Substitutions in a minibinder against a bacterial nucleotidyltransferase

The target was a bacterial nucleotidyltransferase, or possibly one domain of it: MDKTEIKRLINEHYDILVTEYGVSKVGIFGSAAKGTMTEDSDLDIYVEFKKPIGFTFVRFVEYLENLFERKVGVITKDGIENIRVKEVAKDIKRTLSYV

The starting design was a helical minibinder of 92 residues: MSKEEKLFLKFLEMVEINKPYLDLENEKTKTAYDLFKEAGEKIKKANDKKEKIKEILEENQPIFSELIGFLAELIAKKDEKLWEEMKEIVKQ

The two are predicted to dock like this:
């Protein structure tokens, strides 16, 4: 699954992401954004929410995992700022590709 | 107990188990950790734990919604077993 197909699938379901989960912005990063993704790779998703969603975050991640039929790693802006290894945070910012 | 109360208890367990992976020098992370640790201690001491859980969730709902999402994101990548248990609860 390449970057274009991932973005297409997100766009096809974007109404649900907005209405059910309050998503205001979504992007991909990591191997998917770099074009090095394998069938065993997790899909890395950056997200912003209009307001805090609490435990609905758990349902959101599961929704994406069912949609992409693989593990999905979700990170927010605050999540990036809390990464201890700052080179990892830099790599996320460099590879981030907004949908 | 309600689904939300079950999730909250599981989440408190996740926070304590995953303490070593939290950057407690980050101010928001420390505030969230301290709030949830305090909540857990109040529940332990309570005579009616179910009523205490309900009280805590009602009194703190706006801030807890934000901090739950924030910490859940950080912890989910470190404790897959507990994360899978939380996902199972939300499916119901």
């Amino acid at each position: 699954m390449d970057k274009t197909e991932i973005k297409r699938l997100i766009n096809e379901h974007y109404d649900i992401l907005v209405t059910e989960y309050g998503v205001s912005k979504v992007g991909i990063f990591g191997s998917a954004a770099k074009g090095t993704m394998t069938e065993d790779s997790d899909l890395d998703i950056y997200v912003e929410f209009k307001k805090p969603i609490g435990f609905t975050f758990v349902r959101f991640v599961e929704y994406l995992e069912n949609l992409f039929e693989r593990k999905v790693g979700v990170i927010t802006k605050d999540g990036i700022e809390n990464i201890r290894v700052k080179e990892v945070a830099k790599d996320i910012k460099r590879t981030l590709s907004y949908v | 107990m309600s689904k939300e109360e079950k999730l909250f208890l599981k989440f408190l367990e996740m926070v304590e188990i995953n303490k070593p992976y939290l950057d407690l020098e980050n101010e928001k992370t420390k505030t969230a950790y301290d709030l949830f640790k305090e909540a857990g201690e109040k529940i332990k001491k309570a005579n009616d734990k179910k009523e205490k859980i309900k009280e805590i969730l009602e009194e703190n709902q706006p801030i807890f919604s934000e901090l739950i999402g924030f910490l859940a994101e950080l912890i989910a990548k470190k404790d897959e077993k507990l994360w899978e248990e939380m996902k199972e609860i939300v499916k119901q």

The site on the target had a hydrophobic stretch, where a loop of Pro52, Ile53 and Gly54 led into a helix bearing Phe55, Phe57, Val58 and Val61. It also took in a strand with Ile75 and Thr76, and a more polar segment from Asp78 to Arg84. Other charged residues included Asp42, Asp44, Arg59, Glu62, Glu65 and Lys71.

All structures and outcomes here were computed rather than measured, so every verdict on binding is a prediction from a modeled interface. Each variant was compared with the working design, meaning the best sequence up to that point. At first this was the starting design, which could not be placed on the target with confidence.

W83L, in the binder's fourth helix, was disfavored by the calculation. Leucine kept the position hydrophobic but offered much less surface than tryptophan. Neither version had a reliable placement on the target, so contacts could not explain the result. Trp83 stayed in the binder.

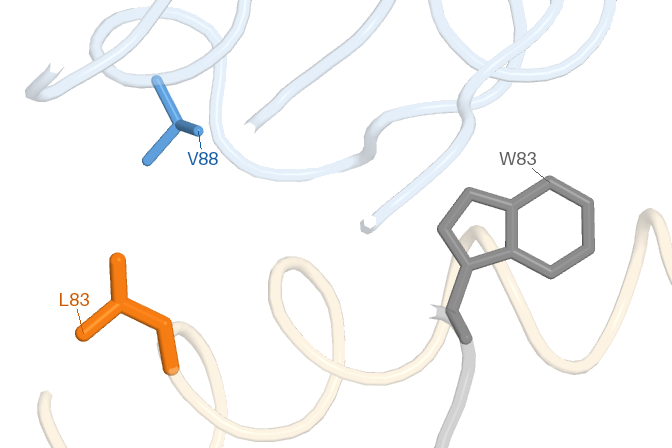
W83L is shown near target Val88, with the old binder laid onto the new pose, the old side chain in gray, the new one in orange and the target in blue. Only one of the repeated predictions is pictured each time, with dashes for its possible hydrogen bonds; the text follows the consensus of the predictions, so the two can differ.

K91N, farther along the same helix, was predicted to be tolerated, with no clear change. A long, positive side chain became a short, neutral amide, and the binder's placement remained uncertain. The substitution was not carried forward.

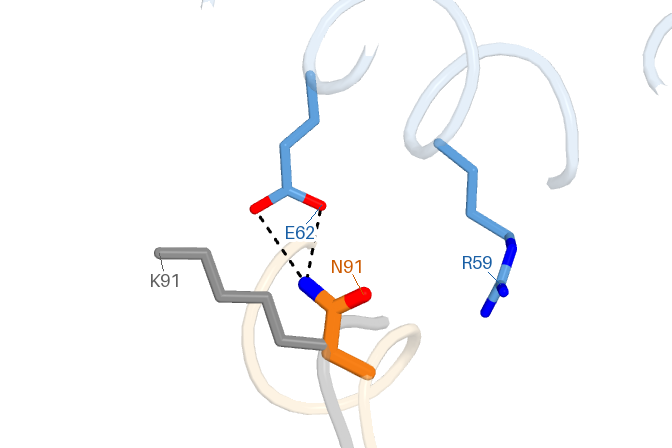
K91N is shown with target Arg59 and Glu62.

G69P, in the third helix, was predicted to be strongly advantageous. The binder now took up a defined position, with its Pro69 resting against target Gly54 and Phe57. Proline is usually a risk in a helix because it lacks a backbone amide hydrogen. Its compact, nonpolar ring can, however, lie close to an aromatic side chain and to the exposed backbone of a glycine. That fit, perhaps helped by a stiffer local backbone, may explain the gain. This variant became the working design.

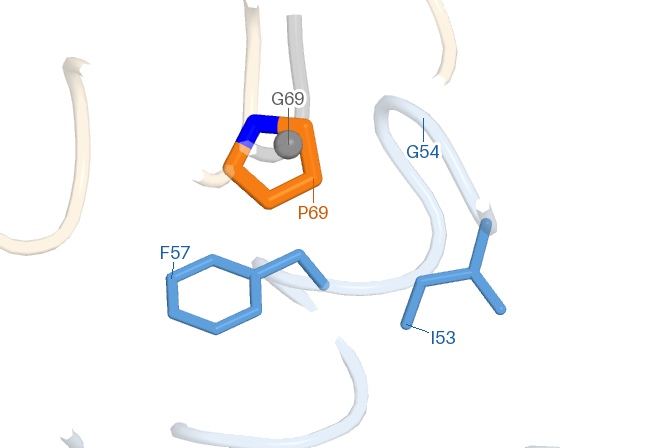
G69P is shown with target Ile53, Gly54 and Phe57.

S65A, a turn earlier in the third helix, was neutral in the calculation. Like serine, alanine lay against target Pro52 and made a backbone-to-backbone hydrogen bond with target Gly54. Neither interaction required a hydroxyl, which probably explains why removing it mattered so little. The working design kept Ser65.

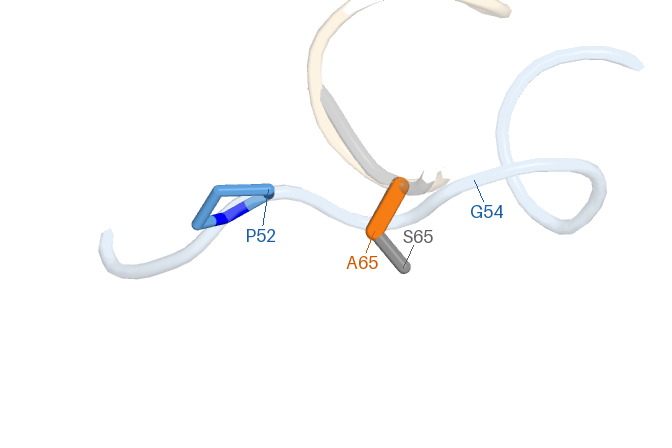
S65A is shown with target Pro52 and Gly54.

S65I, at the same position, was predicted to be damaging. Isoleucine preserved the backbone bond and extended the packing from target Pro52 to Ile53 and Gly54. Elsewhere, though, binder Ile68 lost contact with target Gly54, and binder Asn26 no longer packed against target Asn82. Since alanine had been tolerated, a likely reading is that the bulky, branched side chain gained its contacts by displacing others. The variant was set aside.

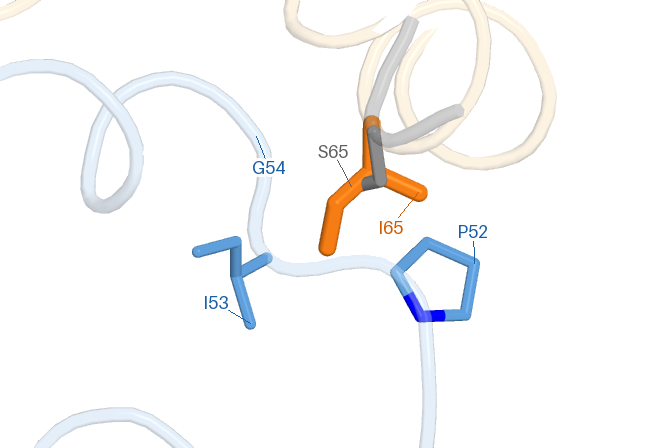
S65I is shown with target Pro52, Ile53 and Gly54.

F11L, in the first helix, was disfavored. Both side chains touched target Phe55, but leucine may have been a poorer partner for that ring than the broader phenylalanine. Binder Lys87 also lost its packing against target Glu62, while binder Glu84 was no longer near the like charge of target Glu65, which should have been a relief. These mixed changes explained the result only in part. The binder retained Phe11.

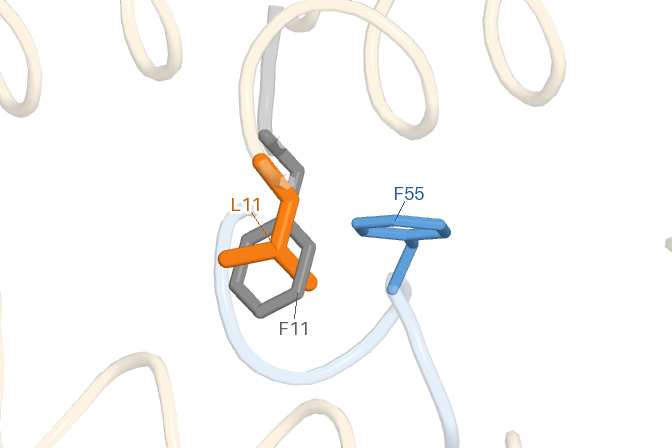
F11L is shown with target Phe55.

E73S, in the third helix, was favored by the calculation. The glutamate had lain against target Phe57, Ile75 and Thr76, and had hydrogen bonded to the backbone and side chain of Thr76. Serine touched only Ile75. In exchange, hydrogen bonds appeared elsewhere: from the backbone of binder Pro20 to target Arg84, from binder Thr29 to target Asn82, and between the backbones of binder Ser65 and target Ile53. Burying a carboxylate beside hydrophobic groups is costly, and a small, neutral residue may have removed that cost while letting the binder settle more closely. A residue with many contacts can therefore still be worth replacing. The working design now carried G69P/E73S.

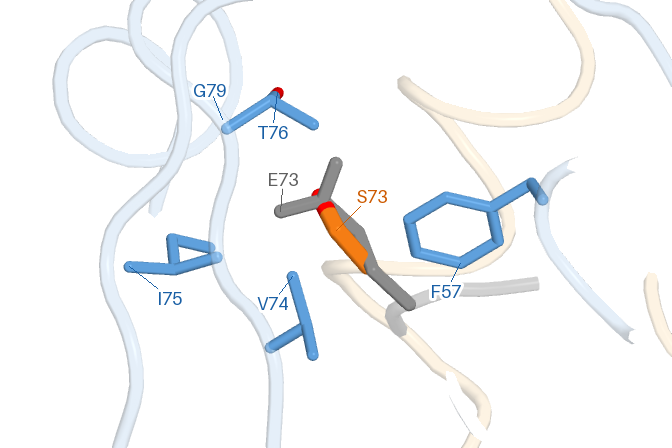
E73S is shown with target Phe57, Val74, Ile75, Thr76 and Gly79.

P69H was predicted to be severely damaging. Histidine still reached target Phe57, but it touched Pro52 in place of Gly54. The recently gained hydrogen bonds from binder Pro20 to target Arg84 and from binder Ser65 to target Ile53 disappeared, as did the packing of binder Lys28 against target Asp78. The larger, more polar ring probably could not sit where proline had, and shifted the binder as a result. Pro69 remained in the working design.

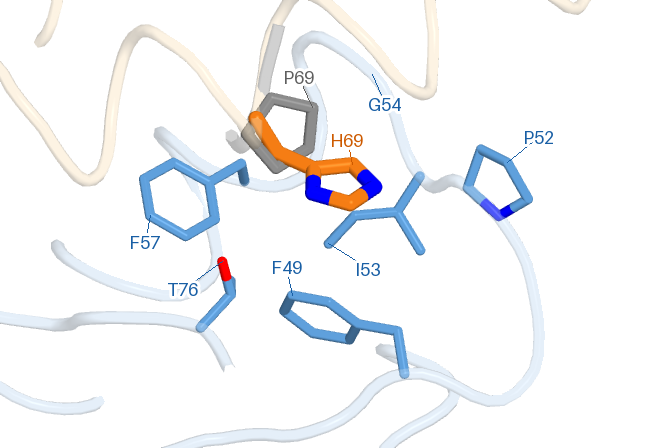
P69H is shown with target Phe49, Pro52, Ile53, Gly54, Phe57 and Thr76.

F8I, in the first helix, left the prediction about where it was. Isoleucine took over the contact with target Phe55, suggesting that an aromatic ring was not essential here. Binder Lys87 gained a contact with target Val58 and moved away from the positive charge of target Lys71, without any clear net benefit. The substitution was not adopted.

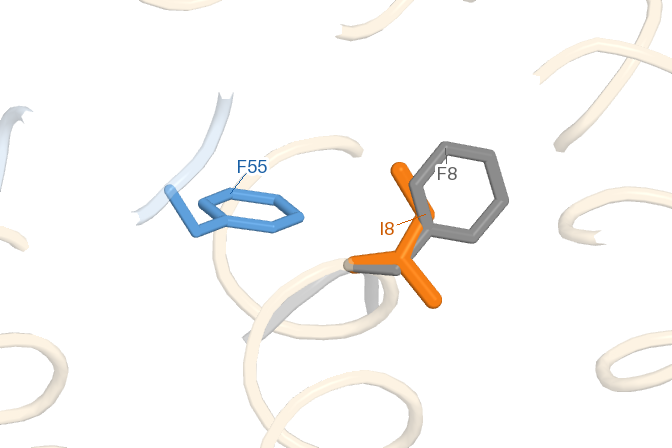
F8I is shown with target Phe55.

L7F, at the neighboring position, was strongly disfavored by the calculation. Leucine had touched target Phe55, and phenylalanine reached both Phe55 and Val58. However, binder Phe8 and Phe11 both lost their hold on target Phe55, and the backbone bond between binder Ser65 and target Ile53 was broken. Binder Lys3 also came near the like charge of target Arg59, and a new contact between binder Lys87 and target Val58 did not compensate. The added bulk seems to have crowded its neighbors off the ring they had shared. The binder kept Leu7.

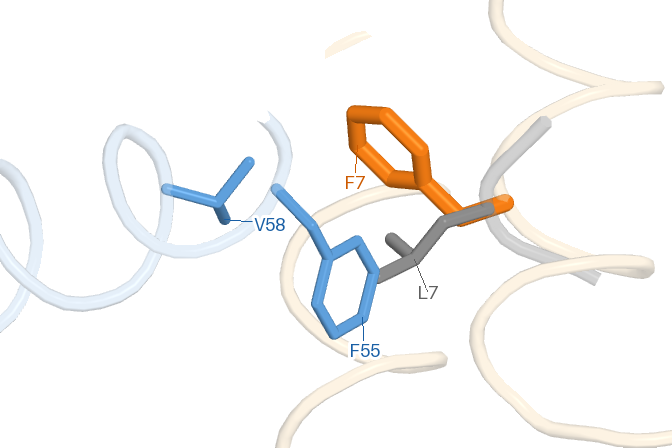
L7F is shown with target Phe55 and Val58.

S65A, tried this time with E73S present, was again predicted to be tolerated. Alanine maintained the contact with target Pro52 and the backbone bond to Gly54, though not the one to Ile53, so that bond alone did not appear decisive. Target Lys71 switched its salt bridge from binder Glu84 to binder Glu80 and was no longer close to binder Lys87. With no clear gain, Ser65 stayed.

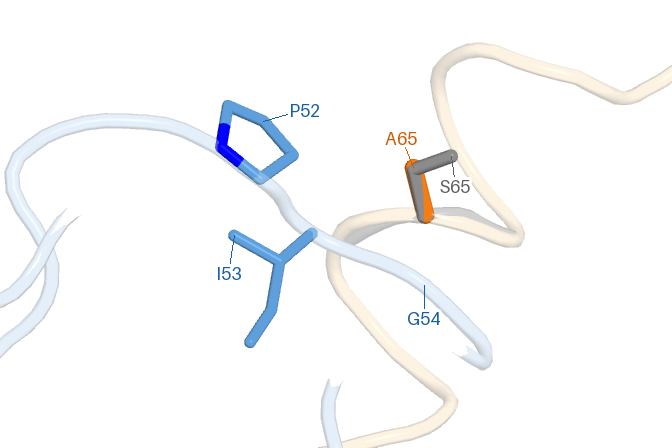
S65A is shown with target Pro52, Ile53 and Gly54.

F8L was neither favored nor disfavored. Leucine lay against target Phe55 as phenylalanine had, and no other contacts changed. Together with F8I, this suggested that binder position 8 accepted sizable hydrophobic side chains of different shapes, whereas the same exchange at position 11 had carried a cost. The working design was unchanged.

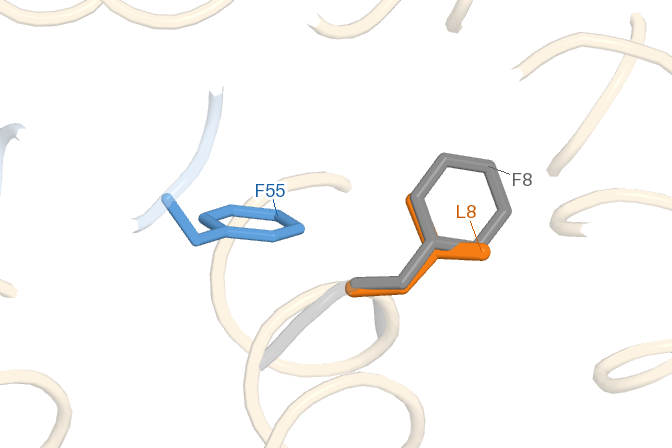
F8L is shown with target Phe55.

Y21H, toward the end of the first helix, made no appreciable difference to the prediction. Tyrosine and histidine each only grazed target Arg84, so there was probably little to gain or lose locally. Farther away, binder Lys87 formed a salt bridge with target Glu62, and binder Met86 lost contact with target Val58. Tyr21 was retained in the binder.

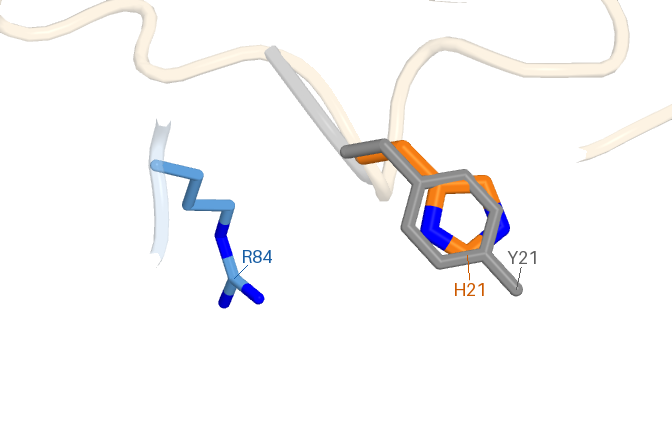
Y21H is shown with target Arg84.

K91R, in the fourth helix, was predicted to be tolerated. Arginine reproduced both the packing and the salt bridge that lysine had made with target Glu62, as might be expected of another long, positive side chain. Target Lys71 again traded binder Glu84 for Glu80 and drew away from binder Lys87, while binder Met86 came off target Val58. The working design kept Lys91.

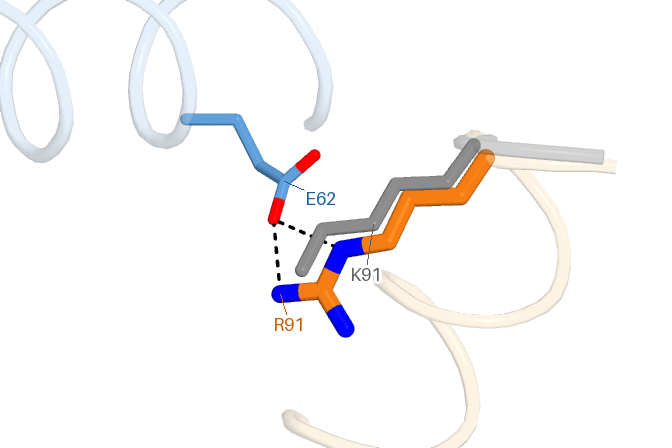
K91R is shown with target Glu62.

F70E, in the third helix, was predicted to be highly damaging. The phenylalanine had covered target Asp78, Gly79 and Asn82. Glutamate hydrogen bonded to target Thr76 and to the backbone of Asp78 and Gly79, and its own backbone bonded to Asn82, but it also pressed a negative charge against Asp78. Binder Asn26 lost its interactions with target Asn82, and binder Lys28 its packing against target Asp78. New contacts from binder Asp23 and Thr29 to target Asn82, and from binder Ser73 to target Phe57, did not rescue the variant. Charge repulsion and the loss of the aromatic surface probably outweighed the added hydrogen bonds, which a glutamate can make just as well with water. Phe70 stayed in the binder.

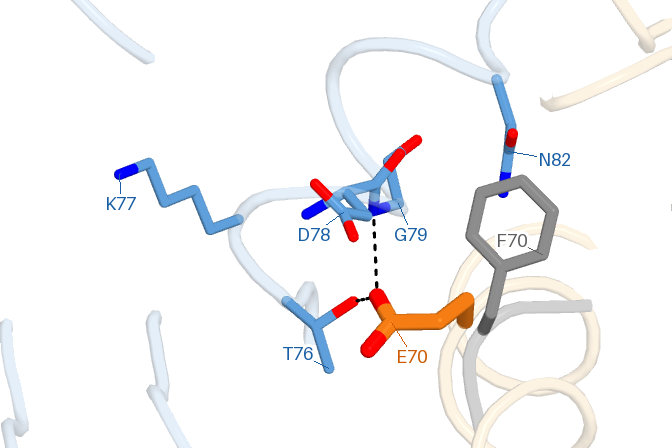
F70E is shown with target Thr76, Lys77, Asp78, Gly79 and Asn82.

E84F, in the fourth helix, came out neutral in the calculation. The glutamate's salt bridge with target Lys71 was lost, and phenylalanine found no lasting partner on the target. Binder Glu80 paired with Lys71 instead, and binder Lys87 was no longer near that positive charge, which may explain why such a large chemical change had so little effect. It was not carried forward.

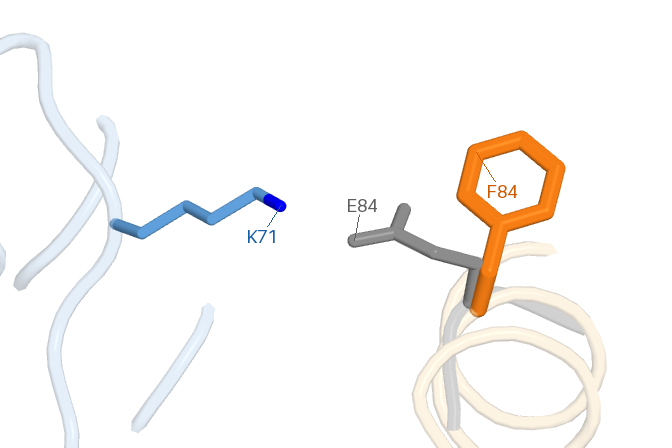
E84F is shown with target Lys71.

P69G, which restored the starting residue while keeping E73S, was heavily disfavored. Where proline had sat against target Gly54 and Phe57, glycine made only glancing contact with Phe57 and Val74. Binder Ser65 lost its backbone bonds to target Ile53 and Gly54, and binder Lys28 its packing against target Asp78. With both a smaller and a larger residue faring much worse, the particular shape and rigidity of proline appeared to hold this helix against the target's loop. Pro69 was kept.

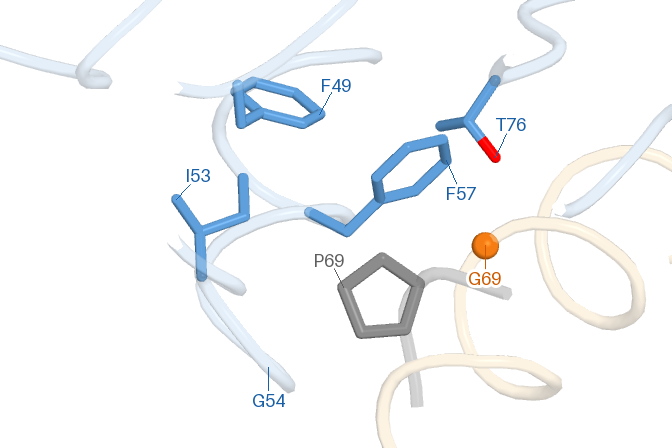
P69G is shown with target Phe49, Ile53, Gly54, Phe57 and Thr76.

The best design overall carried G69P/E73S. It was strongly favored over the start by the calculation, and its interface was predicted with confidence.

Its sequence was: MSKEEKLFLKFLEMVEINKPYLDLENEKTKTAYDLFKEAGEKIKKANDKKEKIKEILEENQPIFSELIPFLASLIAKKDEKLWEEMKEIVKQ

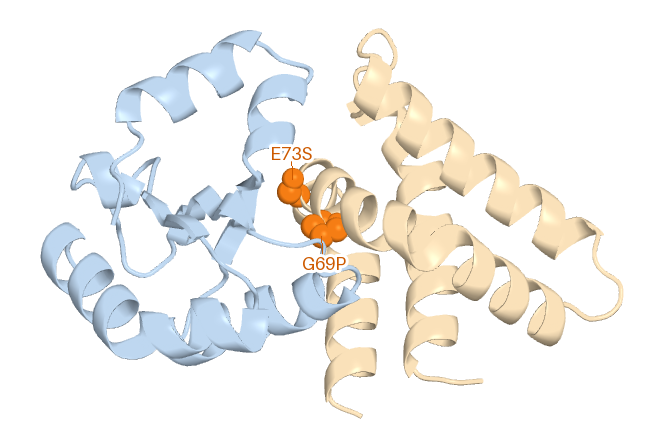
The whole final complex is shown with the target in pale blue, the binder in pale orange and the side chains changed by G69P/E73S as orange spheres.

Against this target, the predictions favored a closely fitted third helix in the binder. Proline at position 69, against target Gly54 and Phe57, brought the largest gain. Position 65 suited a small residue, serine or alanine, with its backbone bonded to the target's loop. Position 73 did better with serine than with glutamate beside target Ile75, and position 70 did far better with phenylalanine than with glutamate over target Asp78, Gly79 and Asn82. Around target Phe55, the predictions favored leucine at binder position 7 and phenylalanine at 11, while position 8 accepted phenylalanine, isoleucine or leucine.

In the final model, binder Trp83 lay against target Phe57, Val58 and Val61, although its advantage over leucine was seen only before the binder had a defined placement. Binder Asn26 and Thr29 hydrogen bonded to target Asn82, and binder Lys28 and Lys77 paired with target aspartates, but none of these was varied. Binder positions 21, 84 and 91 tolerated the substitutions tried. The predictions argued against replacing the binder's Pro69, adding bulk at positions 7 or 65, trading the aromatic rings at 11 or 83 for leucine, and placing a negative charge at 70, even when the new side chain made more contacts of its own.